# A nanobody against a PepSY domain protein from Paracoccus yeei

A loop glutamate sat in the middle of this site, with more acidic side chains on one side and a largely nonpolar patch on the other. The target was a PepSY domain-containing protein from Paracoccus yeei, and the binder was a 126-residue nanobody. All structures and outcomes here were computational predictions, untested by experiment.

Target sequence: MKRILLASTLIAFGAPAFADTDPTADQVAKIDEALAAMTCEVDADNIDVENDGSFDLDDVICADGQYDIKLNADFTEKERRKE

Starting nanobody: QVQLVESGGGLVQAGDSLRLSCAASGRPFSGFVVAWFRQAPGKEREFVAAIRAGRGTTYYADSVRGRFTISKDNAKNTVNLRMNSLKSEDTAIYYCAAARFYLVDDVSDPDEYDYWGQGTQVTVSS

Computed backbone of the complex, before any changes:
């Protein structure tokens, strides 16, 4: 009987590419300022940066409810949808 | 109307760890600042830690910084306080408090919180 030695190869997946879709600290601070003016706030983890420099905000908490909000690259509101 | 229920208190030895939980009914915590306060016999209620549950920003009293961790679990609608390296000075009734995020300027001021739990006793023996 032949003994077969199985070599286990650990395939390391690279770290998640957070830099491509995550906001910078400066962008988070400016988004927080814009949302505060609307009486809203969002978890920074719920911010995605789009290819055109705009922002998708999921689960934004406002005084009057919860929204998905899109901001333009200049941090002005593009649209919101109540959840 | 929000109701808060604390759990996880008990008797432990100095140096031990303990995890407190605050469960809310009625509304999601994500619209709130949630804080832990504590009161020892004969003392005024003092700030321990807070979290803006919508943003995730955390705040700590100097006396607990580095030992205690506040966290949120939005799926379970709970806020937790992990207390490590407990000391006899940490003996108190621990209260969960909450207020809507836009009504709180100073998270350490108990007068800014509208909803309070009944408290859970933590006793740390030497």
């Amino acid at each position: 009987m032949k003994r077969i030695l199985l070599a286990s190869t650990l395939i390391a997946f690279g770290a998640p590419a957070f830099a491509d879709t995550d906001p910078t600290a400066d962008q988070v601070a400016k988004i927080d300022e814009a949302l505060a003016a609307m009486t809203c706030e969002v978890d920074a983890d719920n911010i995605d940066v789009e290819n055109d420099g705009s922002f998708d905000l999921d689960d934004v908490i406002c005084a009057d409810g919860q929204y998905d909000i899109k901001l333009n690259a200049d941090f002005t509101e593009k649209e919101r949808r109540k959840e | 109307q929000v109701q808060l229920v604390e759990s996880g208190g008990g008797l432990v030895q100095a140096g031990d760890s303990l995890r407190l939980s605050c469960a809310a009914s009625g509304r999601p915590f994500s619209g709130f600042v949630v804080a832990w306060f504590r009161q020892a016999p004969g003392k005024e209620r003092e700030f321990v830690a807070a979290i803006r549950a919508g943003r995730g920003t955390t705040y700590y009293a100097d006396s607990v910084r580095g030992r205690f961790t506040i966290s949120k679990d939005n799926a379970k609608n709970t806020v937790n306080l992990r207390m490590n390296s407990l000391k006899s000075e940490d003996t108190a009734i621990y209260y969960c408090a909450a207020a809507r995020f836009y009504l709180v300027d100073d998270v350490s001021d108990p007068d800014e919180y509208d909803y309070w739990g009944q408290g859970t006793q933590v006793t740390v023996s030497s």

Residues were numbered sequentially along each chain, without an antibody numbering scheme. In the starting model, that glutamate, the target's Glu41, met both CDR2 and CDR3 of the binder. At the margins, binder Ser30 rested on target Ile61, and binder Lys72 paired with target Asp43. Each mutant was built from the incumbent, the best design so far, and compared with it.

## The CDR2 backbone and the CDR3 tyrosine

The first mutant combined G54I and Y102G. Binder Gly54 had formed a backbone-to-backbone hydrogen bond with target Asp43, while binder Tyr102 had lain against target Thr39 and Ala63. Predicted binding under the pair was impaired. The complex could not be modelled reliably, and this mutant alone could not apportion the loss between the swaps.

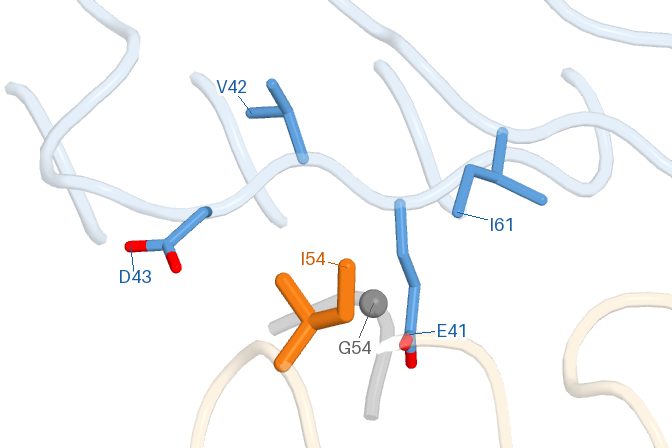
G54I near target Glu41, Val42, Asp43 and Ile61, with the old residue gray, the new side chain orange and target residues blue. Each close-up shows one of several predicted models, with close polar atoms joined by dashes; the text follows the consensus of the predictions, so the two can differ.

Next came Y102G alone, removing the ring that had covered target Thr39 and Ala63. This variant behaved in the prediction as a severely compromised binder. No dependable pose emerged, probably because glycine left that surface bare and made CDR3 more flexible.

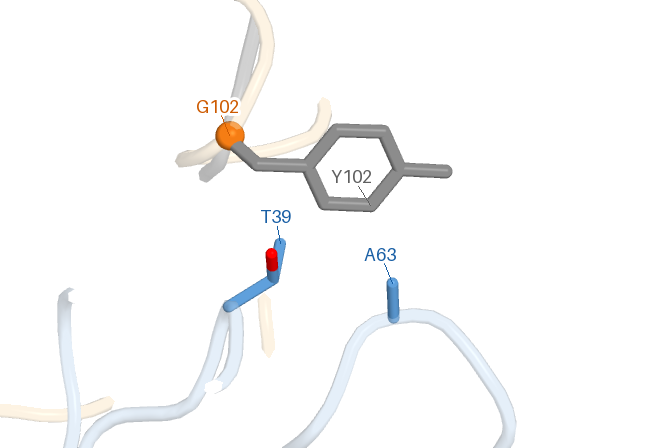
Y102G laid onto the earlier design's pose, beside target Thr39 and Ala63.

## The arginines and aromatic rings around Glu41

R55S replaced a CDR2 arginine that had formed a salt bridge with Asp32, on a target helix, and leaned on target Glu41. The swap reduced predicted affinity. The binder's placement became uncertain; serine presumably lacked both the reach and the charge to engage Asp32.

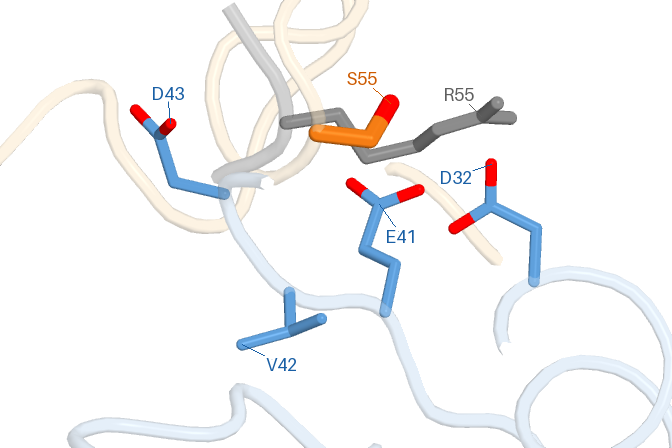
R55S with target Asp32, Glu41, Val42 and Asp43.

F101I changed the CDR3 phenylalanine that had nestled among the target's Thr39, Cys40, Glu41, Ile61 and Cys62. With this swap, computed affinity fell. No clear docking arrangement remained, suggesting that a branched hydrophobic side chain could not stand in for a flat ring.

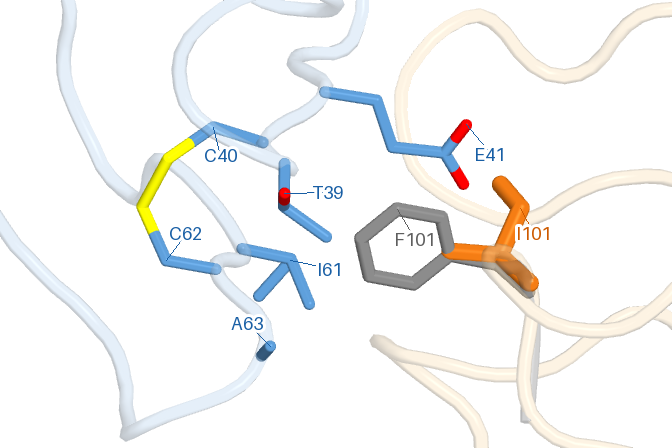
F101I laid onto the earlier design's pose, among target Thr39, Cys40, Glu41, Ile61, Cys62 and Ala63.

F101L put leucine, which branches one carbon farther out, in place of the same ring. This mutant underperformed the incumbent in modelled binding by a wide margin. Its pose was also unresolved, so the contacts could not explain why leucine fared worse than isoleucine. Both results implied that hydrophobicity alone was insufficient.

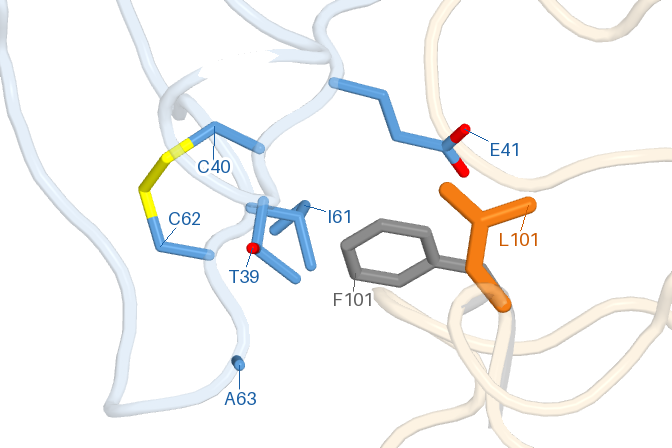
F101L laid onto the earlier design's pose, among target Thr39, Cys40, Glu41, Ile61, Cys62 and Ala63.

R55G removed the whole side chain that had reached target Asp32 and Glu41. Predicted binding was impaired, and no trustworthy pose was found. As with serine, the likeliest cost was the missing salt bridge and the packing that went with it.

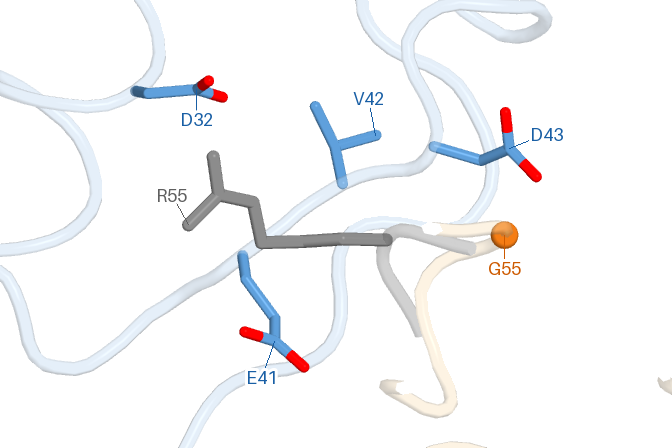
R55G laid onto the earlier design's pose, with target Asp32, Glu41, Val42 and Asp43.

F101W and Y102W together enlarged the neighbouring binder rings, which had spanned the target from Thr39 to Glu41 and from Ile61 to Ala63. The variant behaved as a compromised binder in the prediction. Its position on the target was unclear. Crowding was plausible, but neither tryptophan could be singled out.

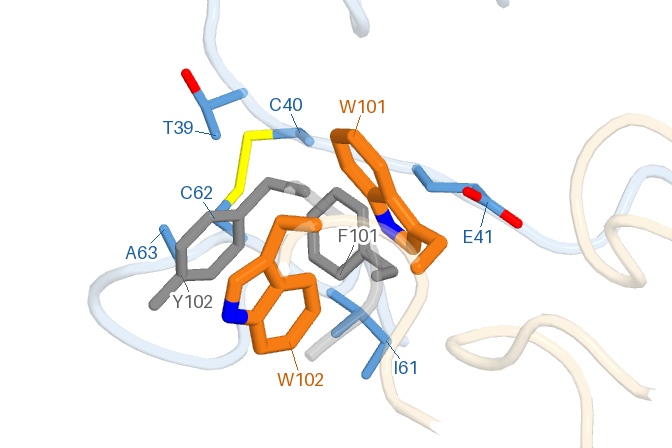
F101W and Y102W with target Thr39, Cys40, Glu41, Ile61, Cys62 and Ala63.

R52G took away the CDR2 arginine that had made a salt bridge with target Glu41. The swap sharply reduced predicted affinity and left no reliable pose. A carboxylate enclosed by an interface generally needs a polar partner, and Arg52 had probably served that purpose.

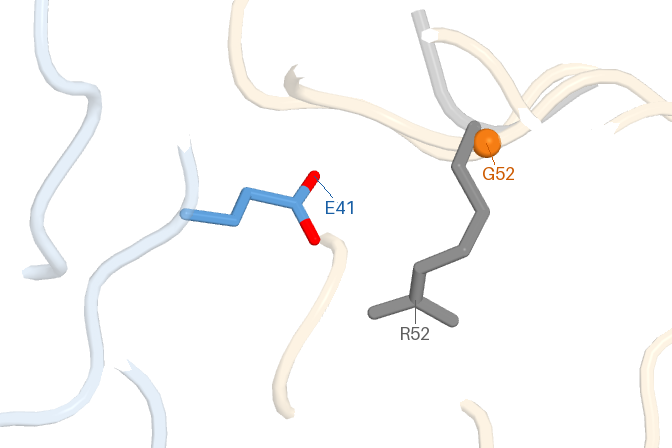
R52G laid onto the earlier design's pose, opposite target Glu41.

## The CDR2 turn

G54I was then made alone, at the glycine whose backbone had bonded to target Asp43. With this swap, predicted affinity rose substantially, and the mutant became the incumbent. Ile54 settled against the target's Glu41, Val42 and Ile61, and binder Arg55 gained packing against Asp32. Isoleucine apparently covered nonpolar surface that glycine had left open. In hindsight, Y102G was the likely liability in the first mutant.

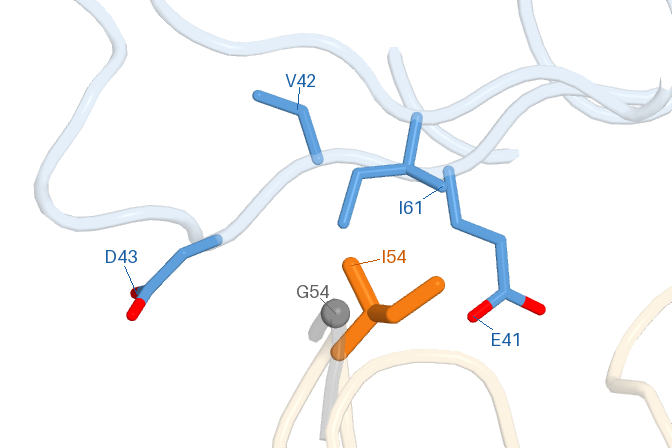
G54I against target Glu41, Val42, Asp43 and Ile61.

## CDR3, on and off the target surface

On this Ile54 background, D105P replaced a CDR3 aspartate that had made no persistent target contact. The mutant fell far behind the incumbent in computed binding, and its pose was uncertain. No direct contact explained this. Proline restricts the backbone and lacks an amide hydrogen, so it may have distorted the loop carrying Phe101 and Tyr102.

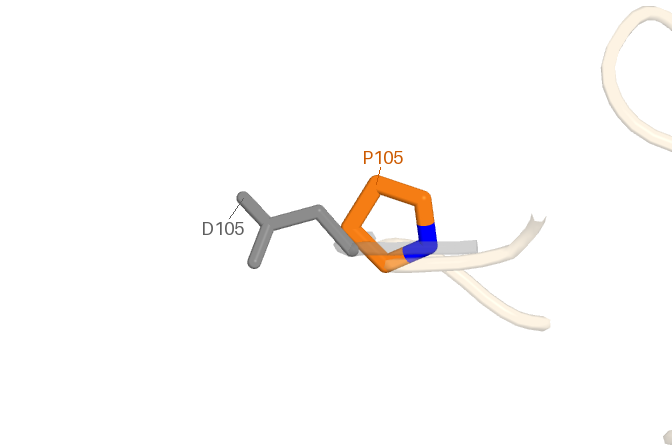
D105P, with no target residue close enough to be drawn.

F101K put a flexible, positive side chain where the ring had touched target Thr39, Cys40, Glu41, Ile61 and Cys62. Predicted binding was severely impaired, with no convincing pose. Despite the nearby glutamate, this spot seemed to need the ring's broad face more than another charge.

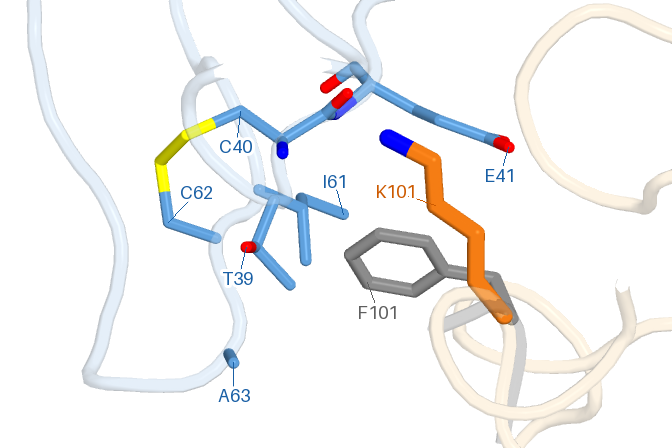
F101K laid onto the earlier design's pose, among target Thr39, Cys40, Glu41, Ile61, Cys62 and Ala63.

S108T added a methyl group to a CDR3 serine with no lasting target contact. The variant was predicted to bind about as well as the incumbent, which stayed in place. Threonine also remained clear of the target, so the small change probably went unfelt at the interface.

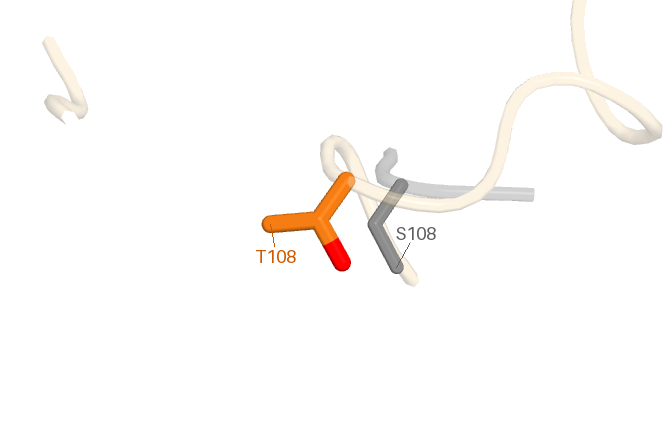
S108T, with no target residue close enough to be drawn.

Y102W, this time alone, enlarged the ring lying on target Thr39 and Ala63. The swap was roughly neutral for predicted affinity and was not carried forward. Tryptophan touched the same residues, although binder Phe101 lost its contact with target Cys62. Position 102 apparently had room for a larger ring, which hinted that F101W had hurt the earlier double mutant, although that mutant had lacked Ile54.

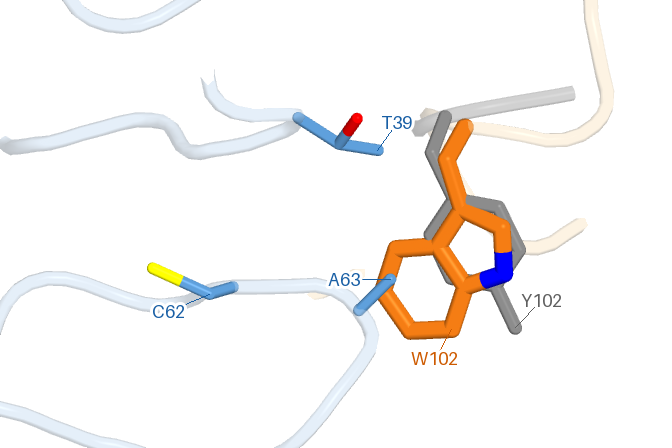
Y102W with target Thr39, Cys62 and Ala63.

Y102H offered the same Thr39 and Ala63 surface a smaller, more polar ring than tyrosine. With it, computed affinity fell. Histidine still reached both target residues, so the contacts alone did not explain the drop. Taken with glycine and tryptophan, it suggested a preference for a large, mostly nonpolar ring.

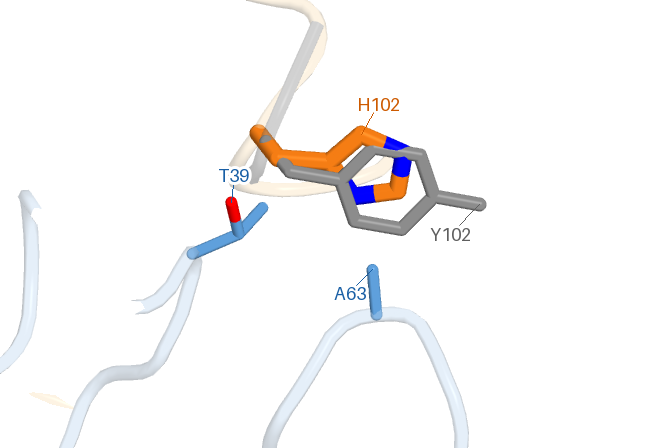
Y102H with target Thr39 and Ala63.

## In and around CDR2

A53Q in CDR2 was paired with E112D in CDR3; neither original residue had touched the target consistently. This mutant outperformed the incumbent in predicted binding and replaced it. Neither new side chain made a steady target contact. An indirect effect on loop shape was possible, but the contacts gave no explanation, and neither swap could be credited alone.

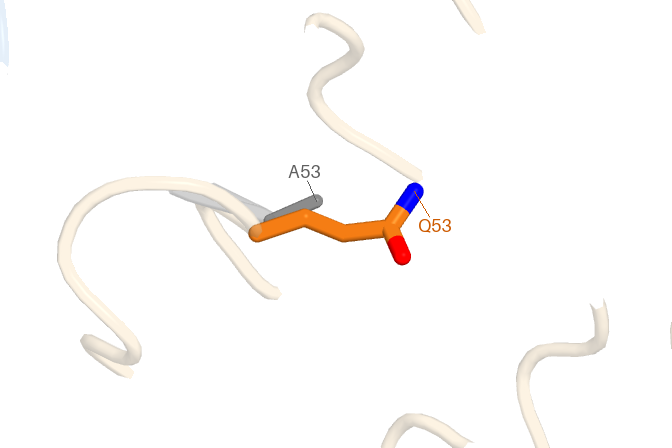
A53Q, with no target residue close enough to be drawn.

I54R replaced the isoleucine that, in the new incumbent, had pressed on target Glu41, Val42 and Ile61 while its backbone bonded to Asp43. Predicted binding was greatly impaired, and no reliable pose remained. Although acidic residues lay nearby, the long, charged arginine probably fitted poorly against the nonpolar surface that isoleucine had covered.

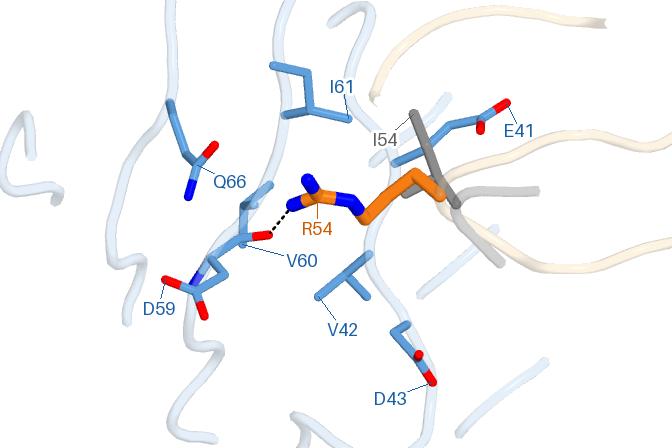
I54R with target Glu41, Val42, Asp43, Asp59, Val60, Ile61 and Gln66.

## What the target asked of a binder

The best design overall carried A53Q, G54I and E112D. It was predicted to bind far better than the starting nanobody, although its interface was modelled with only moderate confidence.

Final nanobody: QVQLVESGGGLVQAGDSLRLSCAASGRPFSGFVVAWFRQAPGKEREFVAAIRQIRGTTYYADSVRGRFTISKDNAKNTVNLRMNSLKSEDTAIYYCAAARFYLVDDVSDPDDYDYWGQGTQVTVSS

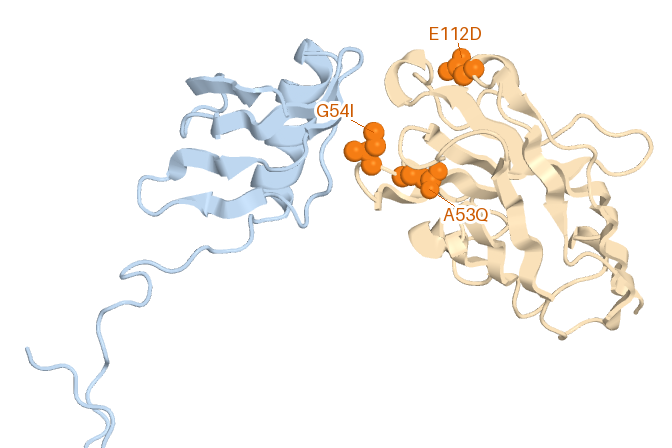
The whole final complex, with the target pale blue, the binder pale orange and the side chains that differ from the start as orange spheres.

The predictions favored long, positive side chains at binder positions 52 and 55, where arginines paired with target Glu41 and Asp32, respectively. At position 54 they favored hydrophobic isoleucine, packed against target Glu41, Val42 and Ile61 with its backbone bonded to Asp43. In CDR3 they preferred phenylalanine at 101, on the patch around target Cys40 and Ile61, and tyrosine or tryptophan at 102, over target Thr39 and Ala63. Gln53 and Asp112 were favored as a pair.

They disfavored trimming either arginine, exchanging Phe101 for an aliphatic side chain, shrinking the ring at 102 and placing proline at 105. Acidic as the site was, positive charge was predicted to pay where it met a specific carboxylate, and to cost heavily at the packing positions 54 and 101.